# Substitutions in a minibinder against FabG1

The target is 3-oxoacyl-[acyl-carrier-protein] reductase FabG1 from Burkholderiales, possibly a single domain of it: MHCPEWRRGGSIVFVSSTASRRPGGRNPAYETSKAALSAVCRAVALEGQPAGIRANTVVLGLIDTPMGRAATQARPDRLAQPMPFGRQGTAEEVAAAIRFLLSDEASYINAVELPVDGGMSAGIVLRK

The starting binder has 64 residues: SILEELEEIAKENEVIEEKDLHFVLEKKQSKKMREIFLEVVKELKKNKKDIKKKKKSYVFFNLL

The two are predicted to dock like this:
Amino acid sequence: MHCPEWRRGGSIVFVSSTASRRPGGRNPAYETSKAALSAVCRAVALEGQPAGIRANTVVLGLIDTPMGRAATQARPDRLAQPMPFGRQGTAEEVAAAIRFLLSDEASYINAVELPVDGGMSAGIVLRK
Amino acid sequence: SILEELEEIAKENEVIEEKDLHFVLEKKQSKKMREIFLEVVKELKKNKKDIKKKKKSYVFFNLL
């Protein structure tokens, strides 16, 4: 075995782009890219195991940005799209998930896909 | 190795370094993804005390 017992340790987090489609949309190219990223994450996690390196993926849902807020203000009559909890996620919420995966509290979490999307990947419940 | 490929990808893209933290953004990303990247980097810098200092960490935004 040529791999030395170097315990550099580390954590790699891949952040997937937000889906370009809303719930109900299908995009074969997007699904293929998502599967490829998942496979890359698993391969990195396996190669990194001897060095104590973990690799995980965060899959973003709808995230609030200054650009998105400006676009909404420019078109106030646009039909509101349904969103989990009635809102977009925040950069603070995304950062919290990433910080956790980078931290030693996630020491046995490896090669996982973590949705940070309010449950959008499972669906959105419409409420009257 | 795939780890070496990731290091080469980082060199070819926009990298923000904070000691042992490396944030990598693909250069051809949308303006929206770039805003998310920058805001997340700001938030992670605020509370990096929870991240072990002697471990290398990478955050890759949408490289595939």
């Amino acid at each position: 075995m040529h791999c030395p017992e170097w315990r550099r340790g580390g954590s790699i987090v891949f952040v997937s782009s937000t889906a370009s489609r809303r719930p109900g949309g299908r995009n074969p190219a997007y699904e293929t890219s998502k599967a490829a990223l998942s496979a890359v994450c698993r391969a990195v996690a396996l190669e990194g195991q001897p060095a104590g390196i973990r690799a995980n993926t965060v899959v973003l849902g709808l995230i609030d940005t200054p650009m998105g807020r400006a676009a909404t203000q420019a078109r106030p009559d646009r039909l509101a799209q349904p969103m989990p909890f009635g809102r977009q996620g925040t950069a603070e919420e995304v950062a919290a998930a990433i910080r956790f995966l980078l931290s030693d509290e996630a020491s046995y979490i490896n090669a996982v896909e973590l949705p940070v999307d309010g449950g959008m990947s499972a669906g959105i419940v419409l409420r009257k | 190795s795939i780890l070496e490929e990731l290091e080469e990808i980082a060199k070819e893209n926009e990298v923000i370094e904070e000691k042992d933290l490396h944030f990598v953004l693909e250069k051809k990303q949308s303006k929206k993804m770039r805003e998310i990247f920058l805001e997340v980097v700001k938030e992670l810098k605020k509370n990096k005390k929870d991240i072990k200092k002697k471990k290398k960490s990478y955050v890759f935004f949408n490289l595939l």

The binder's third strand pairs with target residues S11 to V15. Its first helix lies against target A43, V44 and E47, and its second runs from target T65 and M67 to the helix bearing A91, A95 and R99.

All structures and changes in binding described here are computed, not measured. Each trial makes substitutions in the running best and is compared with it. They carry forward only if the prediction improves.

## Trial 1: E35R + K55R + K56A

For E35R + K55R + K56A, the prediction is reduced binding. Binder E35 hydrogen-bonds to target T65 and the M67 backbone, whereas arginine only grazes M67. R55 loses the lysine's salt bridge to target D104, while A56 keeps its backbone pairing. The lost polar contacts plausibly explain the decline.

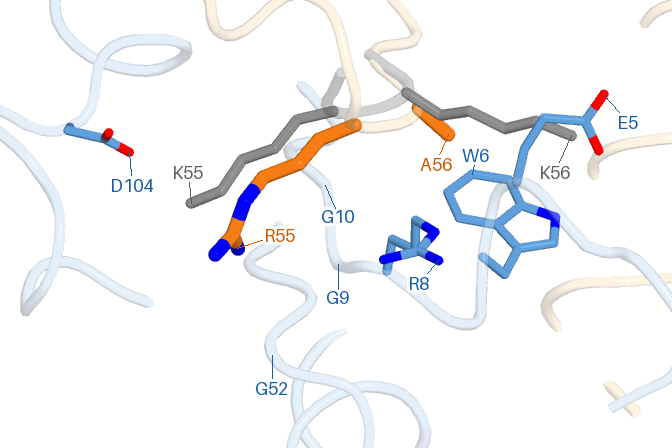
K55R + K56A near target E5, W6, G9 and D104, with old side chains gray, new ones orange and target residues blue. In every panel, a dashed line is a polar contact in that particular model; some don't hold up in repeat predictions, and the text doesn't count them.

## Trial 2: E43I

Given E43I, predicted binding rises. The glutamate sits close to target E92, a like charge. Isoleucine keeps the contacts with target E92 and A95 and adds A91, probably replacing repulsion with nonpolar packing. E43I enters the running best.

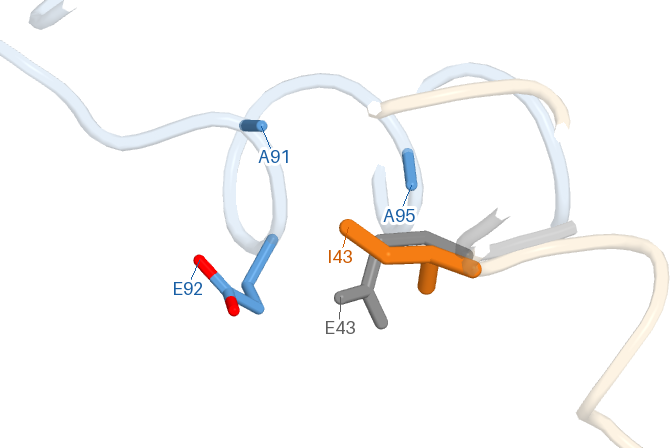
E43I beside target A91, E92 and A95.

## Trial 3: L21M + K31E + N47Y + F61R

With L21M + K31E + N47Y + F61R, the binder is predicted to hold the target far less firmly. No reliable complex emerges, so the new contacts are unknown. One suspect is R61, which puts a charge where phenylalanine rests against nonpolar target V15.

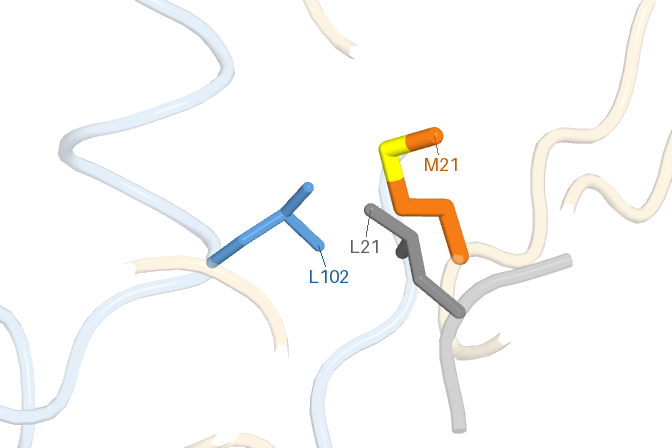
L21M near target L102.

## Trial 4: E35W + E39L + F60M

E35W + E39L + F60M greatly reduces predicted binding. Binder W35 lacks the glutamate's hydrogen bonds, and M60 keeps target F14 but loses I12. Although L39 settles against target A91, the binder shifts and its S1 and L3 let go of target E47.

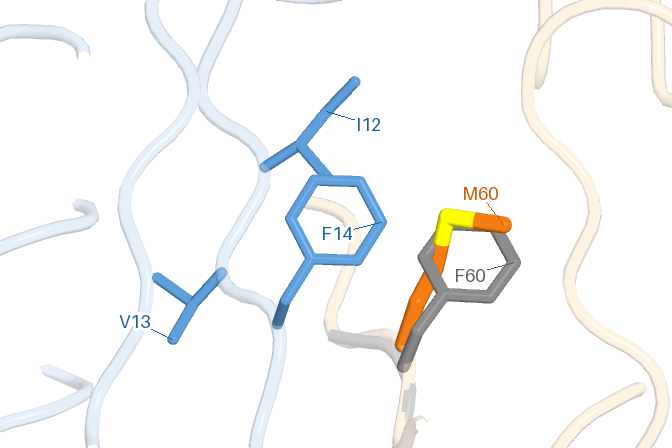
F60M with target I12, V13 and F14.

## Trial 5: I2A + L6F + K32R + Y58F

Predicted binding drops given I2A + L6F + K32R + Y58F. In the first helix, A2 loses packing against target E47, and F6 trades target V44 for I12. R32 leaves target T65 for the I63 backbone, while F58 preserves the strand pairing. A poorer fit of the first helix may contribute.

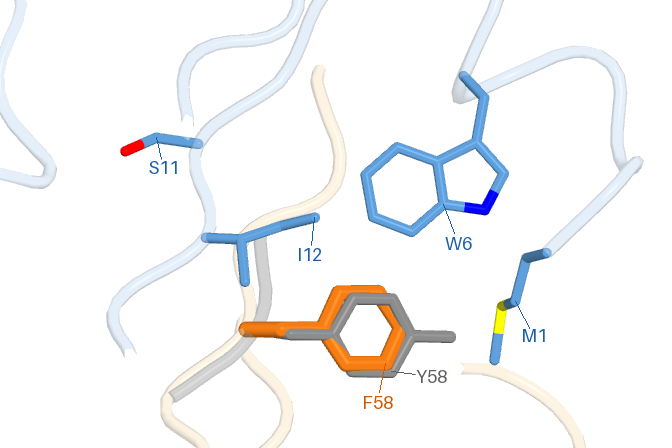
Y58F among target M1, W6, S11 and I12.

## Trial 6: L3F + K32E + M33H

With L3F + K32E + M33H, the modelled binder holds the target more firmly. Where leucine meets only target E47, F3 also reaches W6, I12, V44, G48 and I53, a largely nonpolar pocket suited to a ring. E32 forms a salt bridge with target R21, and H33 hydrogen-bonds to target T18. Any of these could help, and all three carry forward.

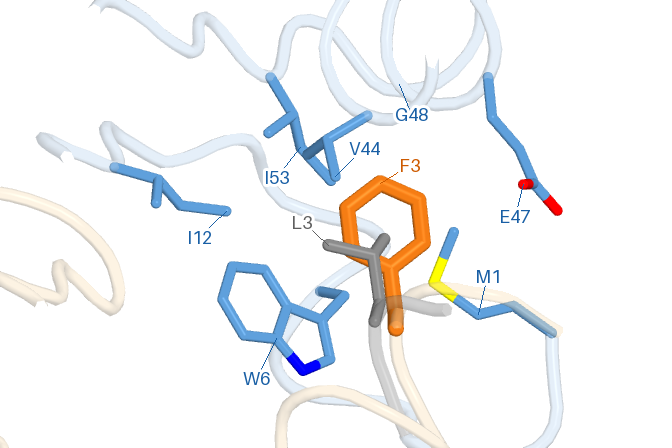
L3F among target W6, I12, V44, E47, G48 and I53.

## Trial 7: F37R + E39Y + Y58F + L64F

For F37R + E39Y + Y58F + L64F, the prediction is much weaker binding, with no dependable placement of the binder. Its F37 lies at the edge of target V15 and L60, where arginine may be hard to bury, but the cause remains open.

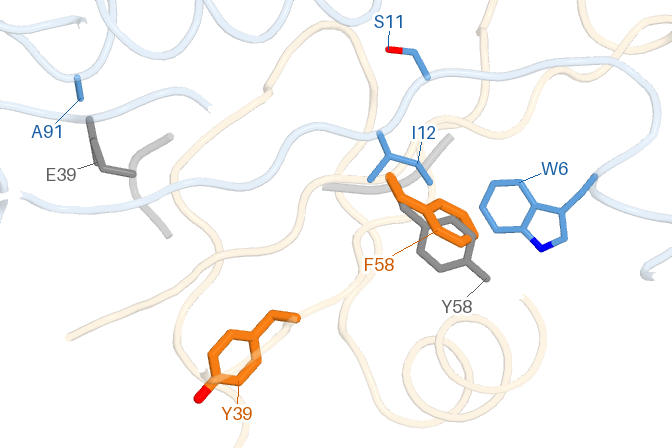
Y58F + E39Y with target W6, S11, I12 and A91.

## Trial 8: E7D + K56Y + V59T + L63F

Given E7D + K56Y + V59T + L63F, computed binding falls. The shorter D7 loses a hydrogen bond to target W6, and Y56 also leaves W6. The more polar T59 keeps target I98 but loses L102, while F63 moves from target F14 to V15 and L60. These losses appear to outweigh the gains.

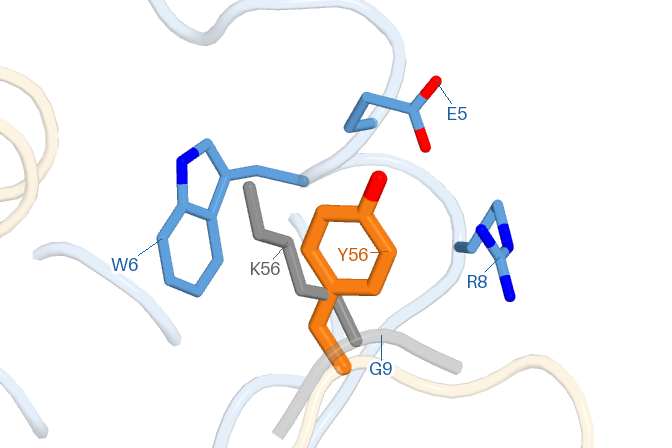
K56Y near target E5, W6, R8 and G9.

## Trial 9: Y58W

With Y58W, the binder is expected to hold the target about as firmly. Tryptophan meets target W6 and I12 and pairs with S11 and V13, just as tyrosine does. The larger ring seems to add little, and Y58 stays.

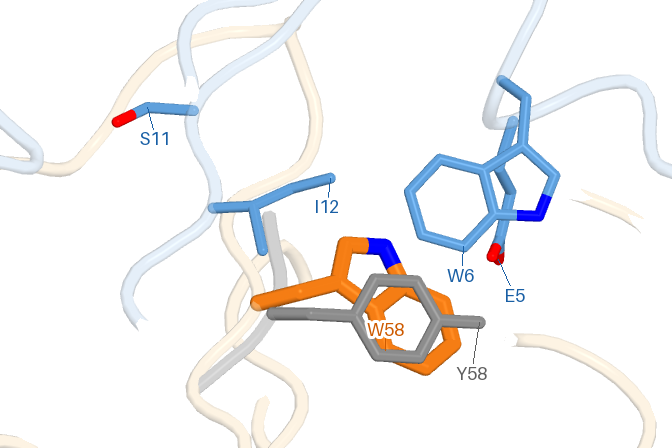
Y58W beside target W6, S11 and I12.

## Trial 10: V40A + K55M + L63F

V40A + K55M + L63F sharply reduces predicted binding. Binder V40 rests against target A91, V94 and A95, a patch that alanine hardly reaches. M55 lacks the lysine's hydrogen bond to the target R8 backbone, and F63 loses target F14. Binder H33 also parts from target T18, so the damage appears widespread.

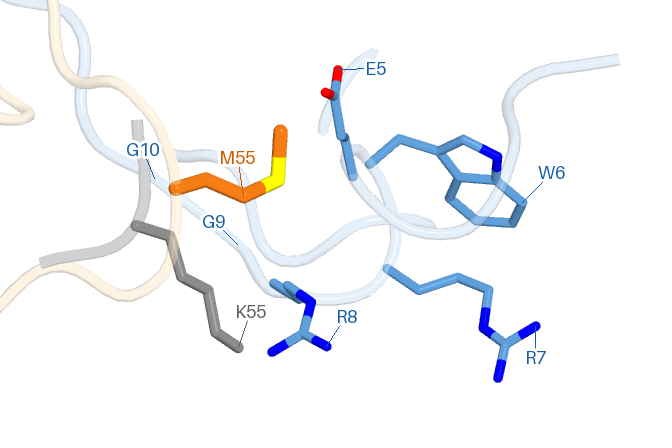
K55M near target E5, R8, G9 and G10.

## Trial 11: F3G + E35S + L63F

Predicted binding drops steeply given F3G + E35S + L63F. Glycine empties the pocket around target W6, V44 and I53, and may also loosen the first helix. S35 touches target T65 but loses P66 and M67, and F63 again leaves target F14. The vacated pocket is a likely, though not isolated, cause.

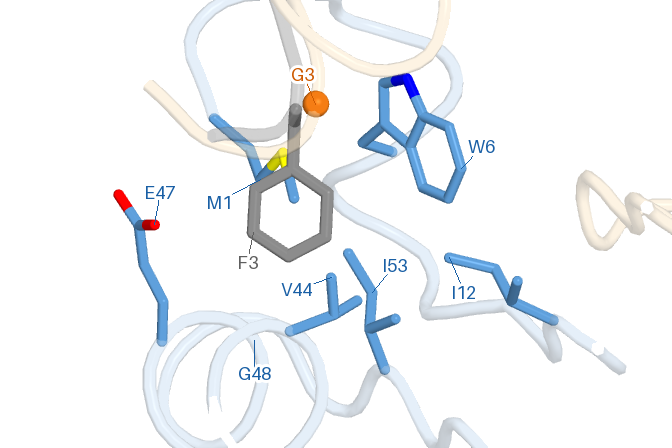
F3G with target W6, I12, V44 and I53.

## Trial 12: F37M + E39V + K54E + Y58D

With F37M + E39V + K54E + Y58D, the predicted hold is far weaker, and the bound position becomes uncertain. D58 replaces the ring against target W6 and I12 with a small charged group that favors strands poorly. This could disturb the pairing, although the other substitutions may share responsibility.

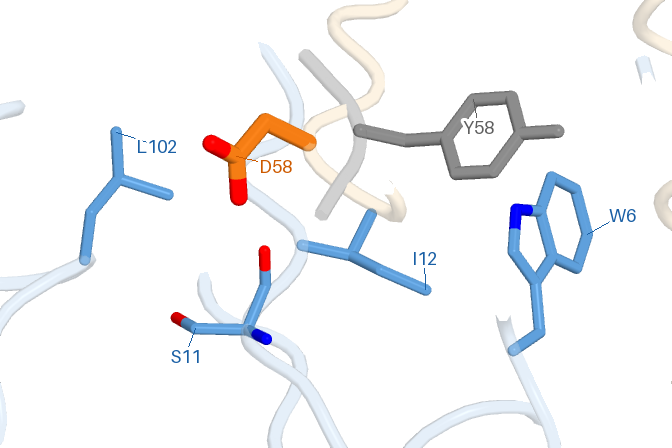
Y58D near target W6, S11, I12 and L102.

## Trial 13: E4L + E32P + D50E + F61W

For E4L + E32P + D50E + F61W, the prediction is a large loss of binding. Binder L4 gains target H2, E50 a salt bridge to R99, and W61 contact with L60. However, P32 gives up the salt bridge to target R21, and its neighbor H33 loses a hydrogen bond to target T18. Proline may distort this part of the second helix.

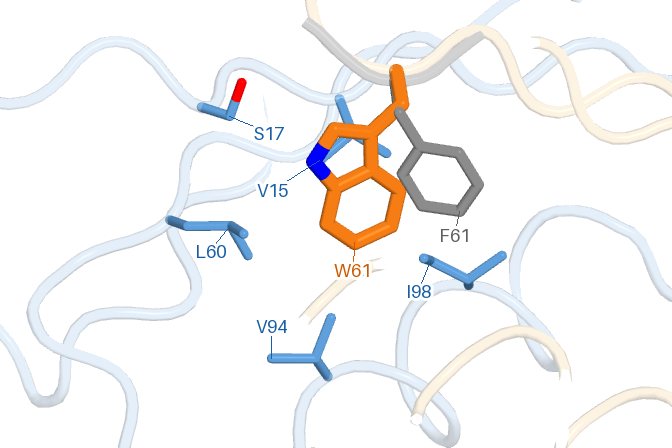
F61W among target V15, L60, V94 and I98.

## Trial 14: L6V + E35D + F60Y

Given L6V + E35D + F60Y, modelled binding declines. Binder V6 loses target F14 and scarcely reaches V44, while Y60 loses target I12. D35 retains the hydrogen bond to the target M67 backbone, but H33 loses its bonds to target T18. Thinner nonpolar packing is one plausible cause.

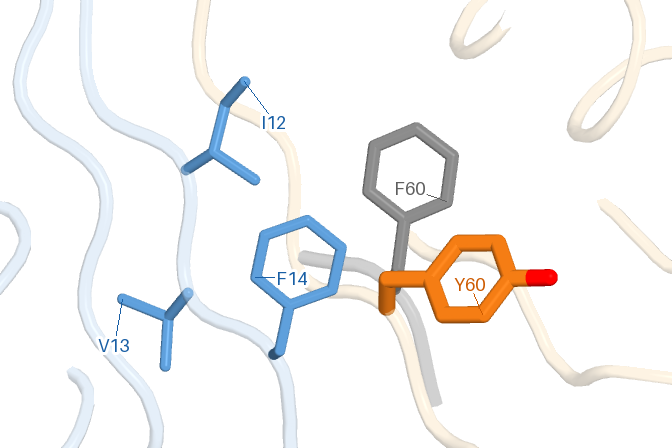
F60Y beside target I12, V13 and F14.

## Trial 15: L44M + F61Y + N62D

With L44M + F61Y + N62D, the binder is predicted to grip much less firmly. M44 loses target A95, and binder E39 and V40 lose target A91. Y61 still meets target V15, and D62 still hydrogen-bonds to V15 and S17. These modest changes do not readily explain so large a decline.

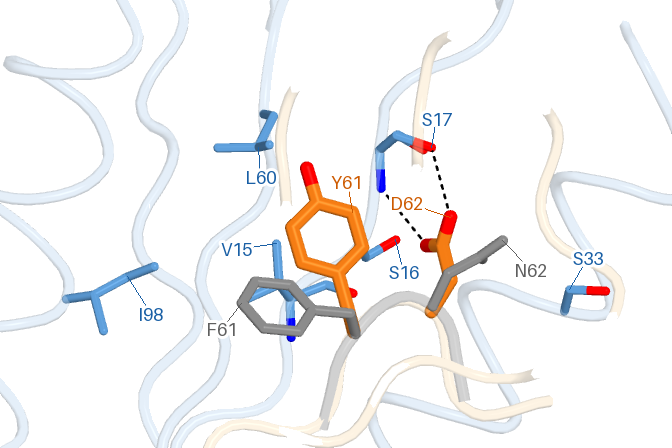
N62D + F61Y near target V15, S17, S33 and L60.

## Trial 16: E4D

E4D leaves predicted binding essentially unchanged. The glutamate has no lasting target contact, and aspartate only brushes target M1 and C3, as befits a peripheral position. E4 stays.

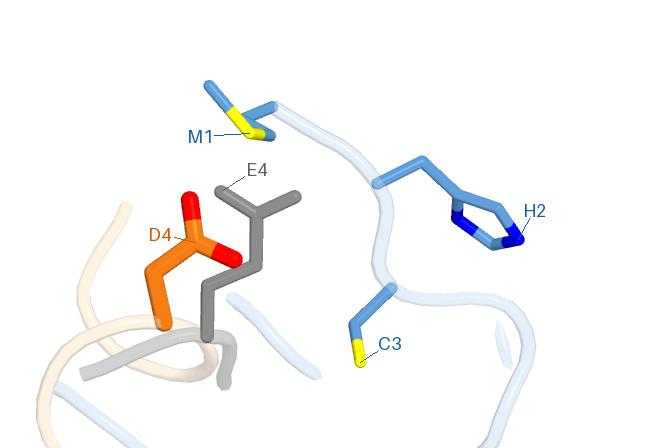
E4D near target M1, H2 and C3.

## Trial 17: I36V

Given I36V, predicted binding stays about level. Valine keeps target I63 and T65 and adds T18, suggesting that either branched side chain fits. I36 stays.

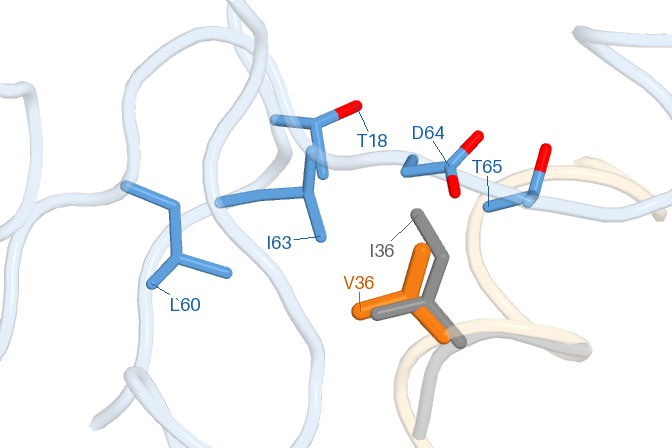
I36V among target T18, I63 and T65.

## Trial 18: V40I + D50G + S57N + L64Q

With V40I + D50G + S57N + L64Q, the modelled binder holds the target more firmly. I40 offers a larger side chain to the same target patch of A91, V94 and A95. G50 makes a backbone hydrogen bond with target D104, perhaps helped by glycine's flexibility, and N57 bonds to the target S11 backbone. Q64 gives up target A36 and L37. The contributions cannot be separated, and all four carry forward.

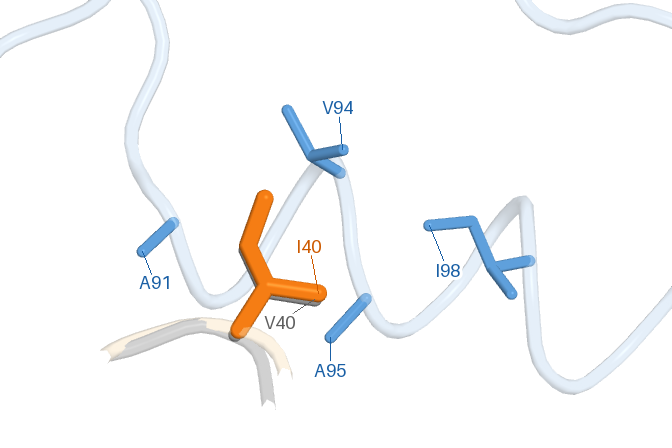
V40I beside target A91, V94, A95 and I98.

## The final design

The best design, from trial 18, carries L3F + K32E + M33H + V40I + E43I + D50G + S57N + L64Q. It is predicted to bind far better than the start, with a confidently modelled interface.

Its sequence is: SIFEELEEIAKENEVIEEKDLHFVLEKKQSKEHREIFLEIVKILKKNKKGIKKKKKNYVFFNLQ

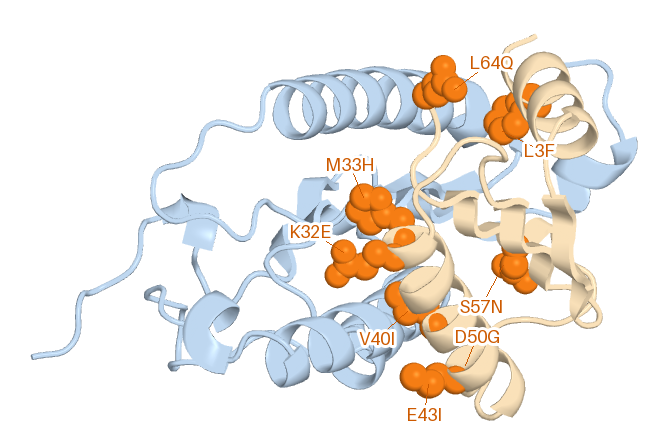
The whole final complex, with the target pale blue, the binder pale orange and side chains that differ from the start as orange spheres.

## What this target wants

The predictions favor a binder strand paired along target S11 to V15, with tyrosine or tryptophan at binder position 58, valine at 59 and phenylalanine at 60 and 61. In the first helix, they favor F3 in the pocket by target W6, V44 and I53, supported by I2 and L6. In the second, they favor aliphatic side chains at 36, 40, 43 and 44, facing target I63 and the helix from A91 to R99.

Polar groups appear most useful where they have partners: binder E32 with target R21, H33 with T18, E35 with the M67 backbone and N57 with the S11 backbone.

The clearest thing to avoid is a negative charge at binder position 43, beside target E92. The predictions also disfavor designs that shrink positions 3, 6 or 40, put charges at 37, 58 or 61, or place proline at 32 or phenylalanine at 63. These latter cautions come from combined substitutions and are less certain.